# Variants of a minibinder against head-tail joining protein

The starting design is a helical minibinder of 89 residues that rests against its target, head-tail joining protein, mainly through its second and fourth helices. All structures and binding effects described here are predicted by computation, and none is measured at the bench.

Target sequence: MILMAANFKPSDFSRKVELGSPQSHKTGAGINITSFVPAYSLHFKQQKRTLTQQYTLVGTRLDNSITVIVRHDVRNASQQQARIDGIVYDISDISPDDSNDAIRYDYLTLVKTTKGA

Starting design: SAELERAEAAIQRAARRNPRVRRQLIRLIMAAERYAGNERRFARALARAARRVLRDSGGDRLLVRAVEVYGRSIGRQARREYEYLLKNQ

Predicted complex (target, then binder):
């Protein structure tokens, strides 16, 4: 039963996403590196996708994307990257809950950083 | 349901054969995720996707029907999750 109702899995609800931005700096050897710098973290729930949805995205830049749901925070719109379990993602889109009187959740589309950038 | 399964099969076939249709389906999937809390905005996105698929498929009305069945299904799924979050804050 737990696997049949993915939005009821406690582990998905208890996890945190770090939100922040990339920063570049030089090492002691003079090499420029770019790294993720977290600003804060929020609890999130990953939005479920069906196999048909996943299959439709195969081979696109959204192939390994996930959409995470976090509580609305005014800071969310200004962040560029997110990190979950050590994996850094670019924030491709943020879609707030558009209901009147209560923007309650933000929906963040996360895409793994592209190679060679 | 059998209607949804047929719609999904039709969509998968069309997406394989027609990159423009595939692009519209990707946009629809992302709209369902993005607008889970906004029924009106999703409904407009679905209507737009249906019109664009009709154009991009060369007038295939059976495919457009499949897109509408599929779109309503993924929209309802996203809405159920949104309503669960409201209830279980």
């Amino acid at each position: 039963m737990i696997l049949m109702a993915a939005n009821f899995k406690p582990s998905d609800f208890s996890r945190k996403v770090e939100l922040g931005s990339p920063q570049s700096h030089k090492t002691g050897a003079g090499i420029n590196i770019t790294s993720f710098v977290p600003a804060y973290s929020l609890h999130f729930k990953q939005q479920k996708r069906t196999l048909t949805q996943q299959y439709t995205l195969v081979g696109t830049r959204l192939d390994n994307s996930i959409t995470v749901i976090v509580r609305h925070d005014v800071r969310n719109a200004s962040q560029q990257q997110a990190r979950i379990d050590g994996i850094v993602y670019d924030i491709s889109d943020i879609s707030p809950d558009d209901s009147n009187d209560a923007i309650r959740y933000d929906y963040l589309t996360l895409v793994k950083t592209t190679k060679g950038a | 349901s059998a209607e949804l399964e047929r719609a999904e099969a039709a969509i998968q076939r069309a997406a394989r054969r027609n990159p423009r249709v595939r692009r519209q389906l990707i946009r629809l999937i992302m709209a369902a995720e993005r607008y889970a809390g906004n029924e009106r905005r999703f409904a407009r996105a679905l209507a737009r996707a249906a019109r664009r698929v009709l154009r991009d498929s060369g007038g295939d009305r059976l495919l457009v029907r499949a897109v509408e069945v599929y779109g309503r299904s993924i929209g309802r799924q996203a809405r159920r999750e949104y309503e669960y979050l409201l209830k279980n804050q």

On the binder's helix 2, Ile26, Ile29 and Met30 cover a target patch formed by Gln53, Thr56, Leu57 and Leu62. Binder residues Glu33, Arg34 and Arg41 form salt bridges with target Arg49, Asp93 and Asp98, respectively. The binder's Glu8 and Tyr70 touch target Thr52, while its Tyr84, Leu85 and Gln89 reach a largely aromatic target surface that includes Phe8, Phe13 and Tyr105. Every mutation below is in the binder, and each variant is built on and compared with the best design so far.

1. With lysine in place of Arg41 and methionine in place of Gln89, the variant is predicted to bind worse than the start. Arg41, on helix 3, pairs with target Asp98, and the terminal Gln89 lies against target Tyr105. The variant has no reliably modelled position on the target, and the effects of the two mutations cannot be separated.

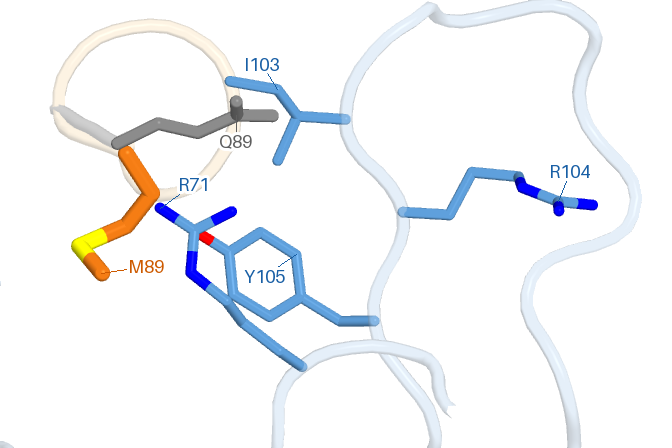
Methionine (orange) in place of Gln89 (gray), with target Arg71, Ile103, Arg104 and Tyr105 in blue. The close-ups each come from a single predicted structure, whose polar contacts are dashed; the text follows the consensus of the predictions, so the two can differ.

2. Serine in place of Tyr70 is predicted to impair binding. The tyrosine, on helix 4, leans on target Thr52. Serine may be too short to cover that surface, though the variant's placement is too uncertain to confirm this.

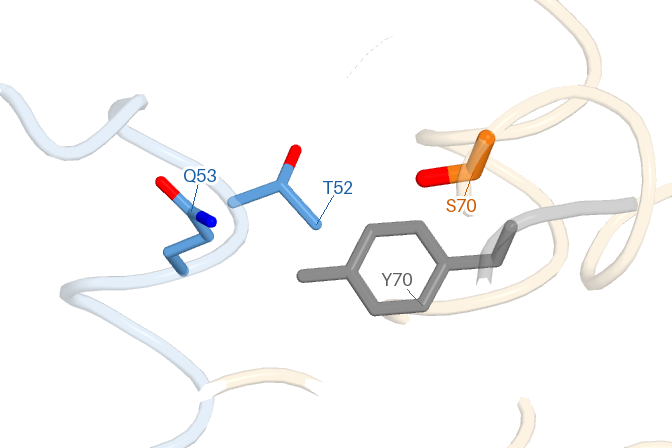
Serine in place of Tyr70, with target Thr52 and Gln53.

3. Phenylalanine in place of Gln89 greatly increases predicted affinity. Where glutamine touches only Tyr105 of the target, the ring also meets Phe13, His43, Val70 and Arg71, and the residue's backbone hydrogen bonds to Arg71. Binder Asn38 gains a hydrogen bond to the backbone of target Asp98. Burying a nonpolar ring among aromatic neighbours likely explains the gain, and this becomes the best design so far.

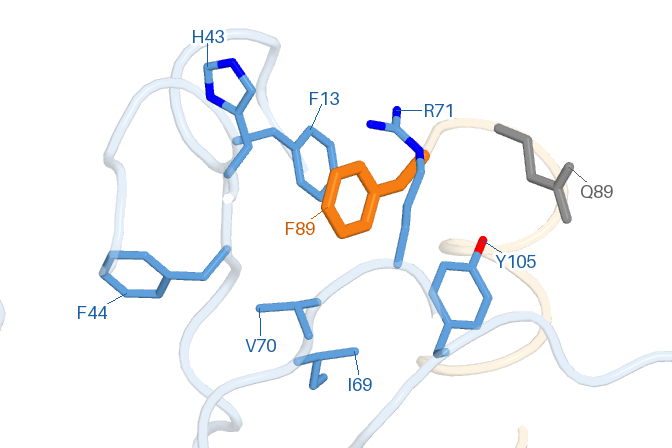
Phenylalanine in place of Gln89, with target Phe13, His43, Val70, Arg71 and Tyr105.

4. The predicted effect of histidine in place of Leu86 is negative. Late in helix 4, the leucine contacts target Arg104, and its backbone hydrogen bonds to target Tyr105. Histidine simply rests against Tyr105, and binder Phe89 loses touch with target Val70. New polar contacts elsewhere apparently do not make up for the altered packing.

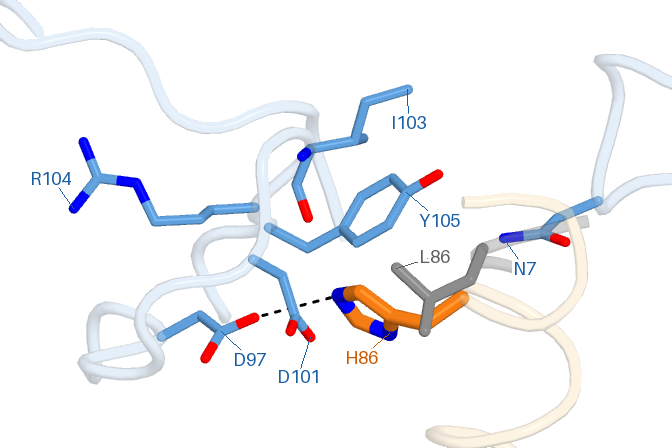
Histidine in place of Leu86, with target Arg104 and Tyr105.

5. Arginine in place of Ile29 is predicted to bind far worse. The isoleucine sits against Gln53 and Thr56 on a target helix. No dependable arrangement emerges for the variant, but a long, charged side chain plausibly fits poorly where two helices meet.

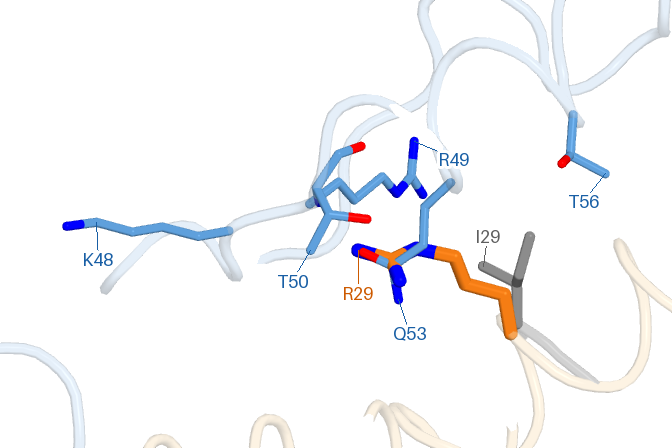
Arginine in place of Ile29, overlaid on the earlier pose, with target Arg49, Gln53 and Thr56.

6. With isoleucine in place of Phe89, predicted affinity decreases sharply. The modelled complex is too uncertain to assign new contacts. Both side chains are hydrophobic, so the result suggests that the site lined by target Phe13, His43 and Tyr105 also needs the size or flatness of a ring.

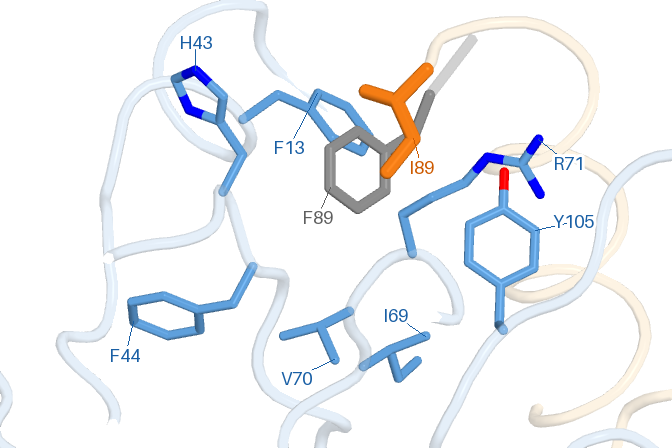
Isoleucine in place of Phe89, with target Phe13, His43, Arg71 and Tyr105.

7. Arginine in place of Ile26 is far inferior by the score. The isoleucine makes a hydrophobic contact with target Leu57. Where arginine would settle is unresolved, although taking its charge out of water to lie beside a leucine would probably be costly.

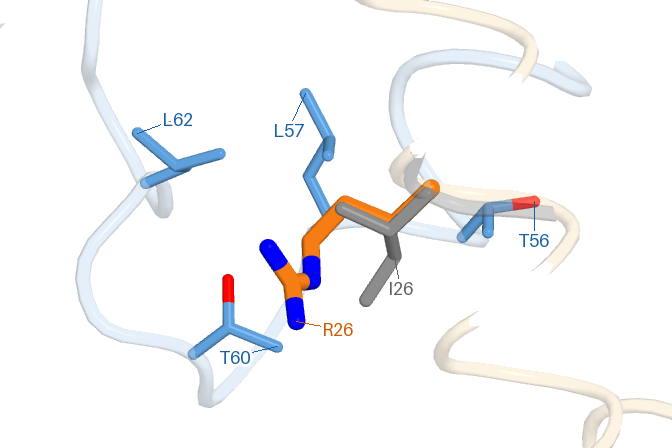
Arginine in place of Ile26, overlaid on the earlier pose, with target Thr56, Leu57, Thr60 and Leu62.

8. Tryptophan in place of Ile26 is predicted to impair binding severely. This variant cannot be placed with confidence either, even though tryptophan could offer target Leu57 a nonpolar surface. Taken with the arginine result, this suggests that room is limited and a compact side chain fits best.

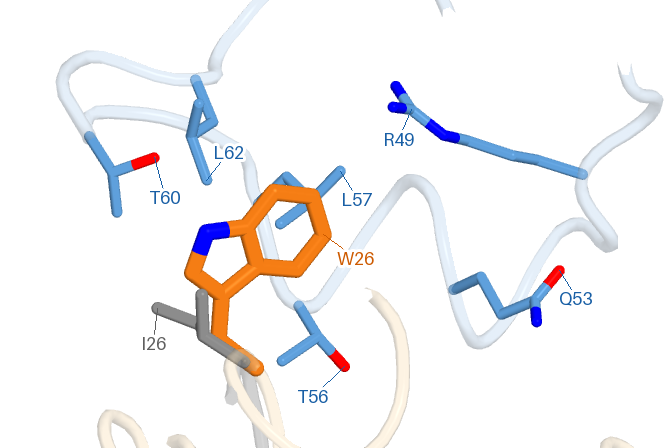
Tryptophan in place of Ile26, overlaid on the earlier pose, with target Gln53, Thr56, Leu57 and Leu62.

9. Glutamine in place of Glu33, together with phenylalanine in place of Tyr82, has a strongly negative predicted effect. Glu33 pairs with target Arg49 and hydrogen bonds to target Thr67, while Tyr82 hydrogen bonds to target Asp97. The mutations preserve shape but remove a charge and a hydroxyl. Either loss could matter, and there is no trustworthy structure to decide between them.

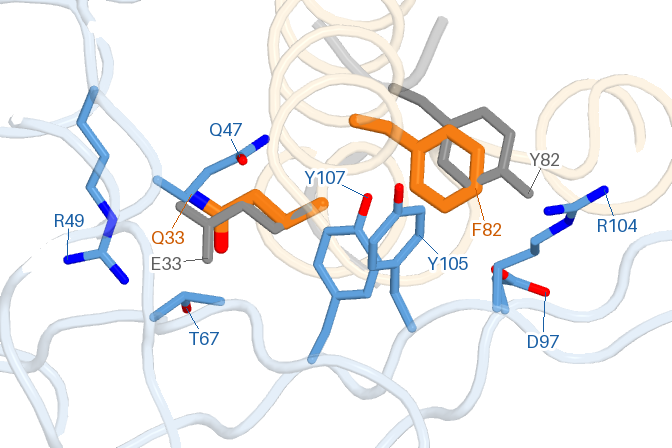
Glutamine in place of Glu33 and phenylalanine in place of Tyr82, overlaid on the earlier pose, with target Arg49, Thr67, Asp97 and Tyr105.

10. Lysine in place of Glu8 is predicted to bind much worse. Both residues touch target Thr52 from helix 1, so the local contact does not explain the result. Farther away, binder Arg34 loses its salt bridge to target Asp93 and binder Tyr82 its hydrogen bond to target Asp97, which may reflect an indirect effect of the charge reversal.

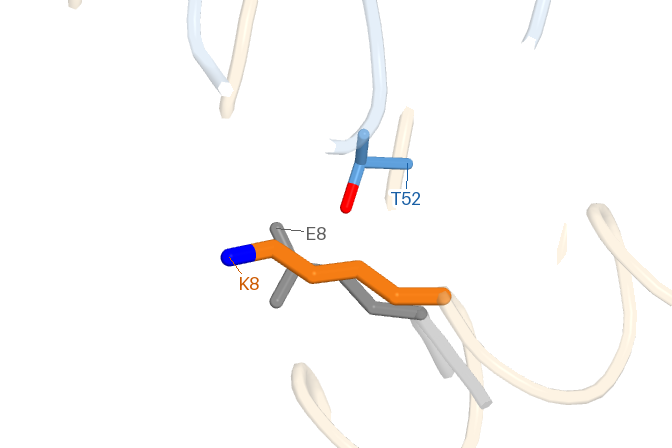
Lysine in place of Glu8, with target Thr52.

11. With leucine in place of Glu8 and histidine in place of Ile29, predicted affinity decreases steeply. The original residues lie along the target helix bearing Thr52, Gln53 and Thr56, and the contacts of their replacements are uncertain. Each position has already been sensitive to a single mutation, so either could be responsible.

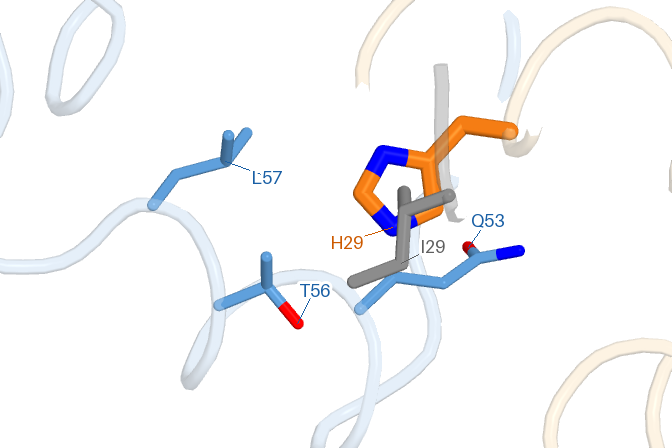
Histidine in place of Ile29, with target Gln53, Thr56 and Leu57.

12. Isoleucine in place of Tyr84 is far inferior by the score. The tyrosine, on helix 4, meets the ring of target Phe8. A shorter, branched side chain may be unable to reproduce that aromatic contact, but the variant's geometry remains unsettled.

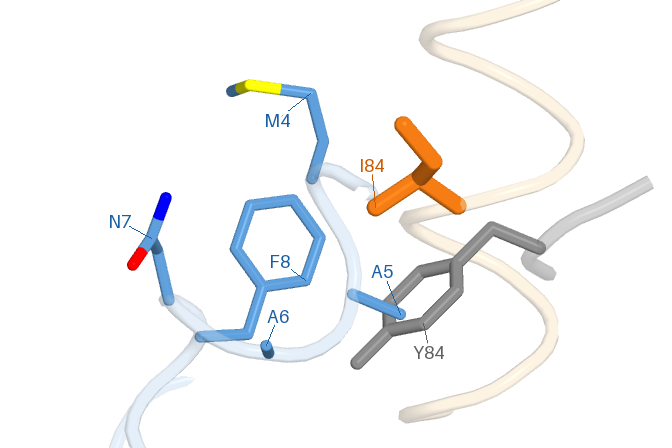
Isoleucine in place of Tyr84, with target Met4 through Phe8.

13. Tryptophan in place of Tyr70 is predicted to improve binding. The larger ring keeps the contact with target Thr52 and extends to Gln53. Binder Gln12 and Ile29 gain contacts with target Tyr55 and Leu57, respectively, and binder Glu81 pairs with target Lys45, although binder Tyr82 loses its hydrogen bond to target Asp97. The progression from serine through tyrosine to tryptophan suggests that broader coverage helps here. This variant, which retains Phe89, is now the best design so far.

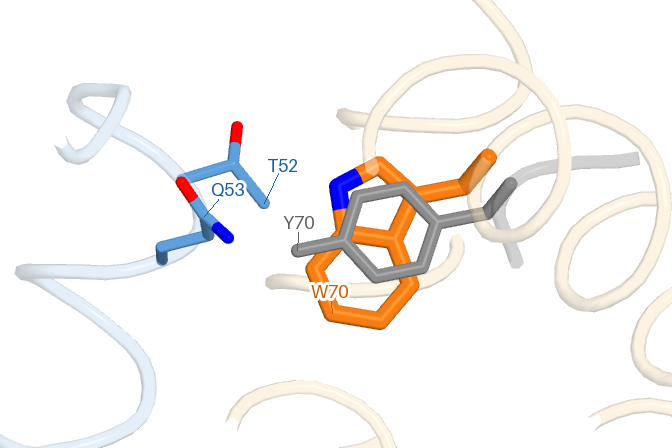
Tryptophan in place of Tyr70, with target Thr52 and Gln53.

14. Aspartate in place of Glu33 and glutamine in place of Phe89 together have a strongly negative predicted effect. Aspartate keeps the charge but has less reach toward target Arg49, and glutamine gives up the ring beside target Phe13 and His43. The binding mode is unclear. Undoing the mutation of variant 3 could account for the drop, so aspartate's own effect is unknown.

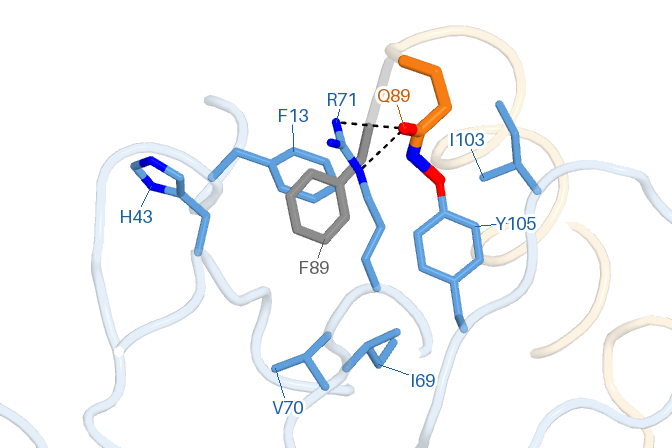
Glutamine in place of Phe89, with target Phe13, His43, Arg71 and Tyr105.

15. Arginine in place of Glu81 decreases predicted affinity. From helix 4, the glutamate forms a salt bridge with target Lys45 and a hydrogen bond to the backbone of target Lys48. Arginine bonds to the backbone of target Gln46 instead, but brings positive charge close to both lysines. Repulsion is a likely cause.

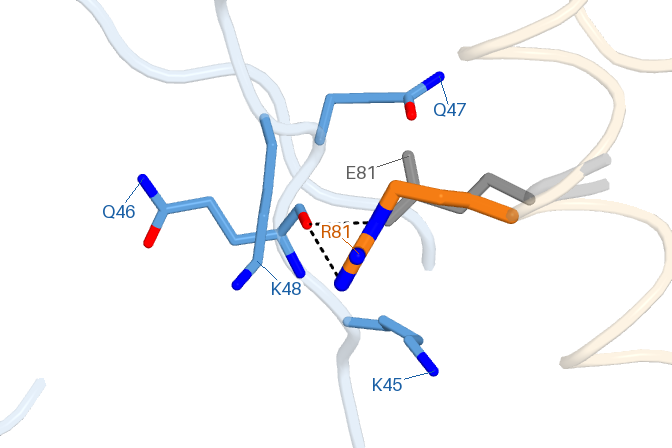
Arginine in place of Glu81, with target Lys45, Gln46, Gln47 and Lys48.

16. Asparagine in place of Ile29 is predicted to bind far worse. It hydrogen bonds to target Gln53 and Thr56 but gives up isoleucine's packing against Thr56 and Leu57. Interface hydrogen bonds largely replace bonds to water, so they may not repay lost hydrophobic contact. A need for nonpolar packing also fits the arginine and histidine variants at this position.

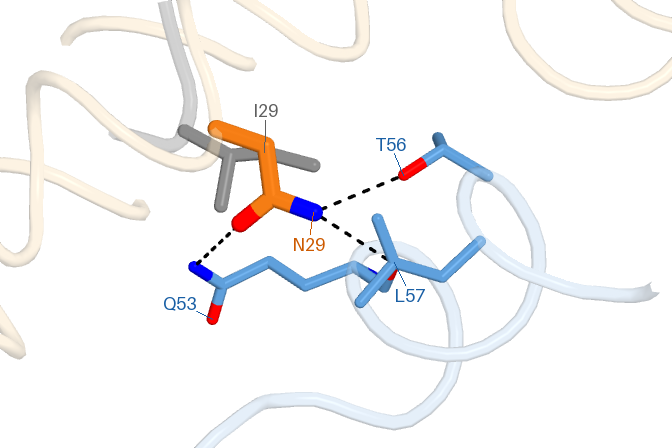
Asparagine in place of Ile29, with target Gln53, Thr56 and Leu57.

17. Serine in place of Met30 is predicted to impair binding greatly. Methionine reaches target Leu62, whereas the variant sits differently on the target, with serine against Tyr107. The long nonpolar side chain may help hold helix 2 in register.

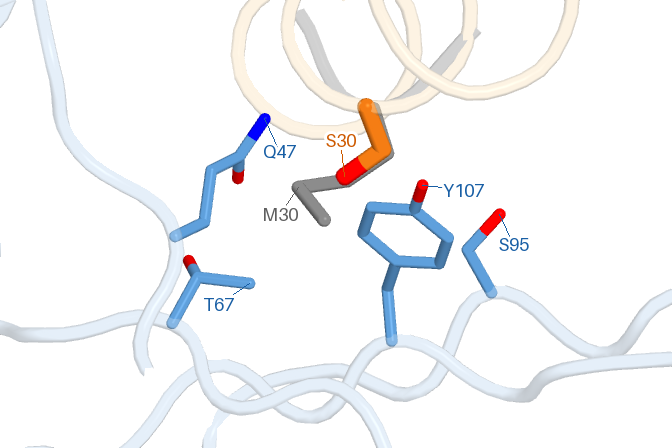
Serine in place of Met30, with the old binder overlaid on the new pose beside target Gln47, Thr67, Ser95 and Tyr107.

18. With lysine in place of Arg22 and leucine in place of Glu81, predicted affinity increases. Arg22, on helix 2, only grazes the target in the best design so far, while lysine hydrogen bonds to the backbone of target Val58. Leucine trades the salt bridge for packing against target Lys45, Gln47 and Ile69, and binder Arg34 gains a hydrogen bond to target Thr109. Leucine may suit Ile69 and the hydrocarbon stem of Lys45, but neither mutation is tested alone. Both are carried forward.

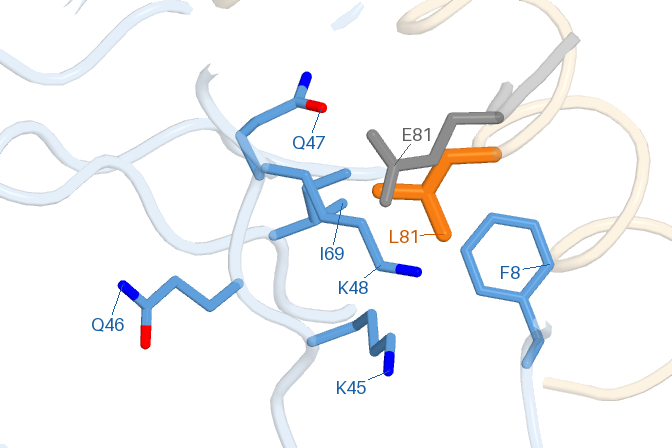
Leucine in place of Glu81, with target Lys45, Gln47, Lys48 and Ile69.

19. The predicted effect of glutamate in place of Arg34 is strongly negative. The arginine pairs with target Asp93 and hydrogen bonds to target Thr109. The variant yields no reliable complex, but an acid facing Asp93 would be expected to turn attraction into repulsion.

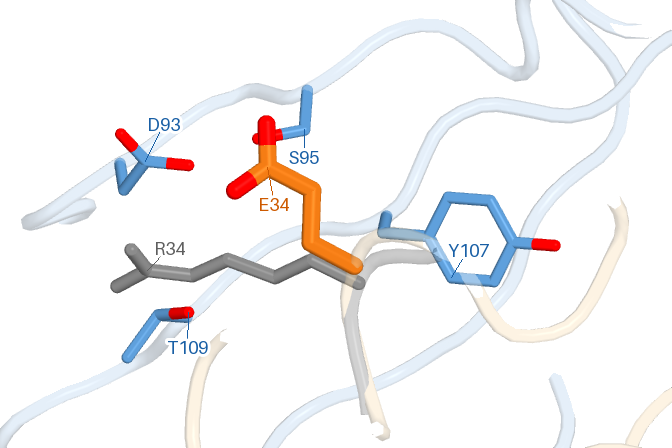
Glutamate in place of Arg34, overlaid on the earlier pose, with target Asp93, Ser95, Tyr107 and Thr109.

The best design overall is variant 18, which differs from the start by Lys22, Trp70, Leu81 and Phe89. It is predicted to bind far better than the start, and its interface is modelled with confidence.

Final design: SAELERAEAAIQRAARRNPRVKRQLIRLIMAAERYAGNERRFARALARAARRVLRDSGGDRLLVRAVEVWGRSIGRQARRLYEYLLKNF

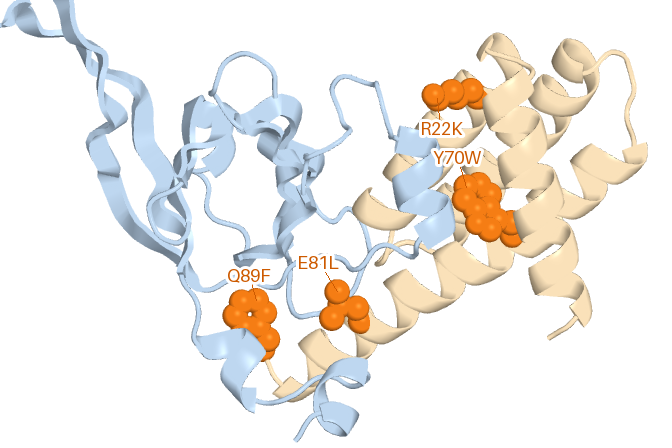
The final complex, with the target in pale blue, the binder in pale orange and the side chains that differ from the start as orange spheres.

Against this target, the predictions favor aromatic rings along helix 4 and at the binder's tail. Phenylalanine at position 89, among target Phe13, His43 and Tyr105, gives the largest predicted gain. Tryptophan at 70 covers target Thr52 and Gln53, and tyrosine at 84 meets target Phe8 and Phe13. Beside them, leucine is preferred to histidine at 86, and the binder's Leu85 is well packed though never varied. On helix 2, the predictions favor isoleucines at 26 and 29 and methionine at 30, set against the target surface around Leu57 and Leu62.

Among charged residues, the predictions favor binder Arg34 opposite target Asp93, and glutamate over lysine at binder position 8. The binder's Glu33, Arg41 and Tyr82 appear worth keeping opposite target Arg49, Asp98 and Asp97, though that evidence comes only from paired mutations, as does the support for its Lys22 and Leu81. The changes to avoid in the binder are loss of the rings at 70, 84 or 89, bulky side chains at 26, polar ones at 29 or 30, and any charge that faces a like charge on the target.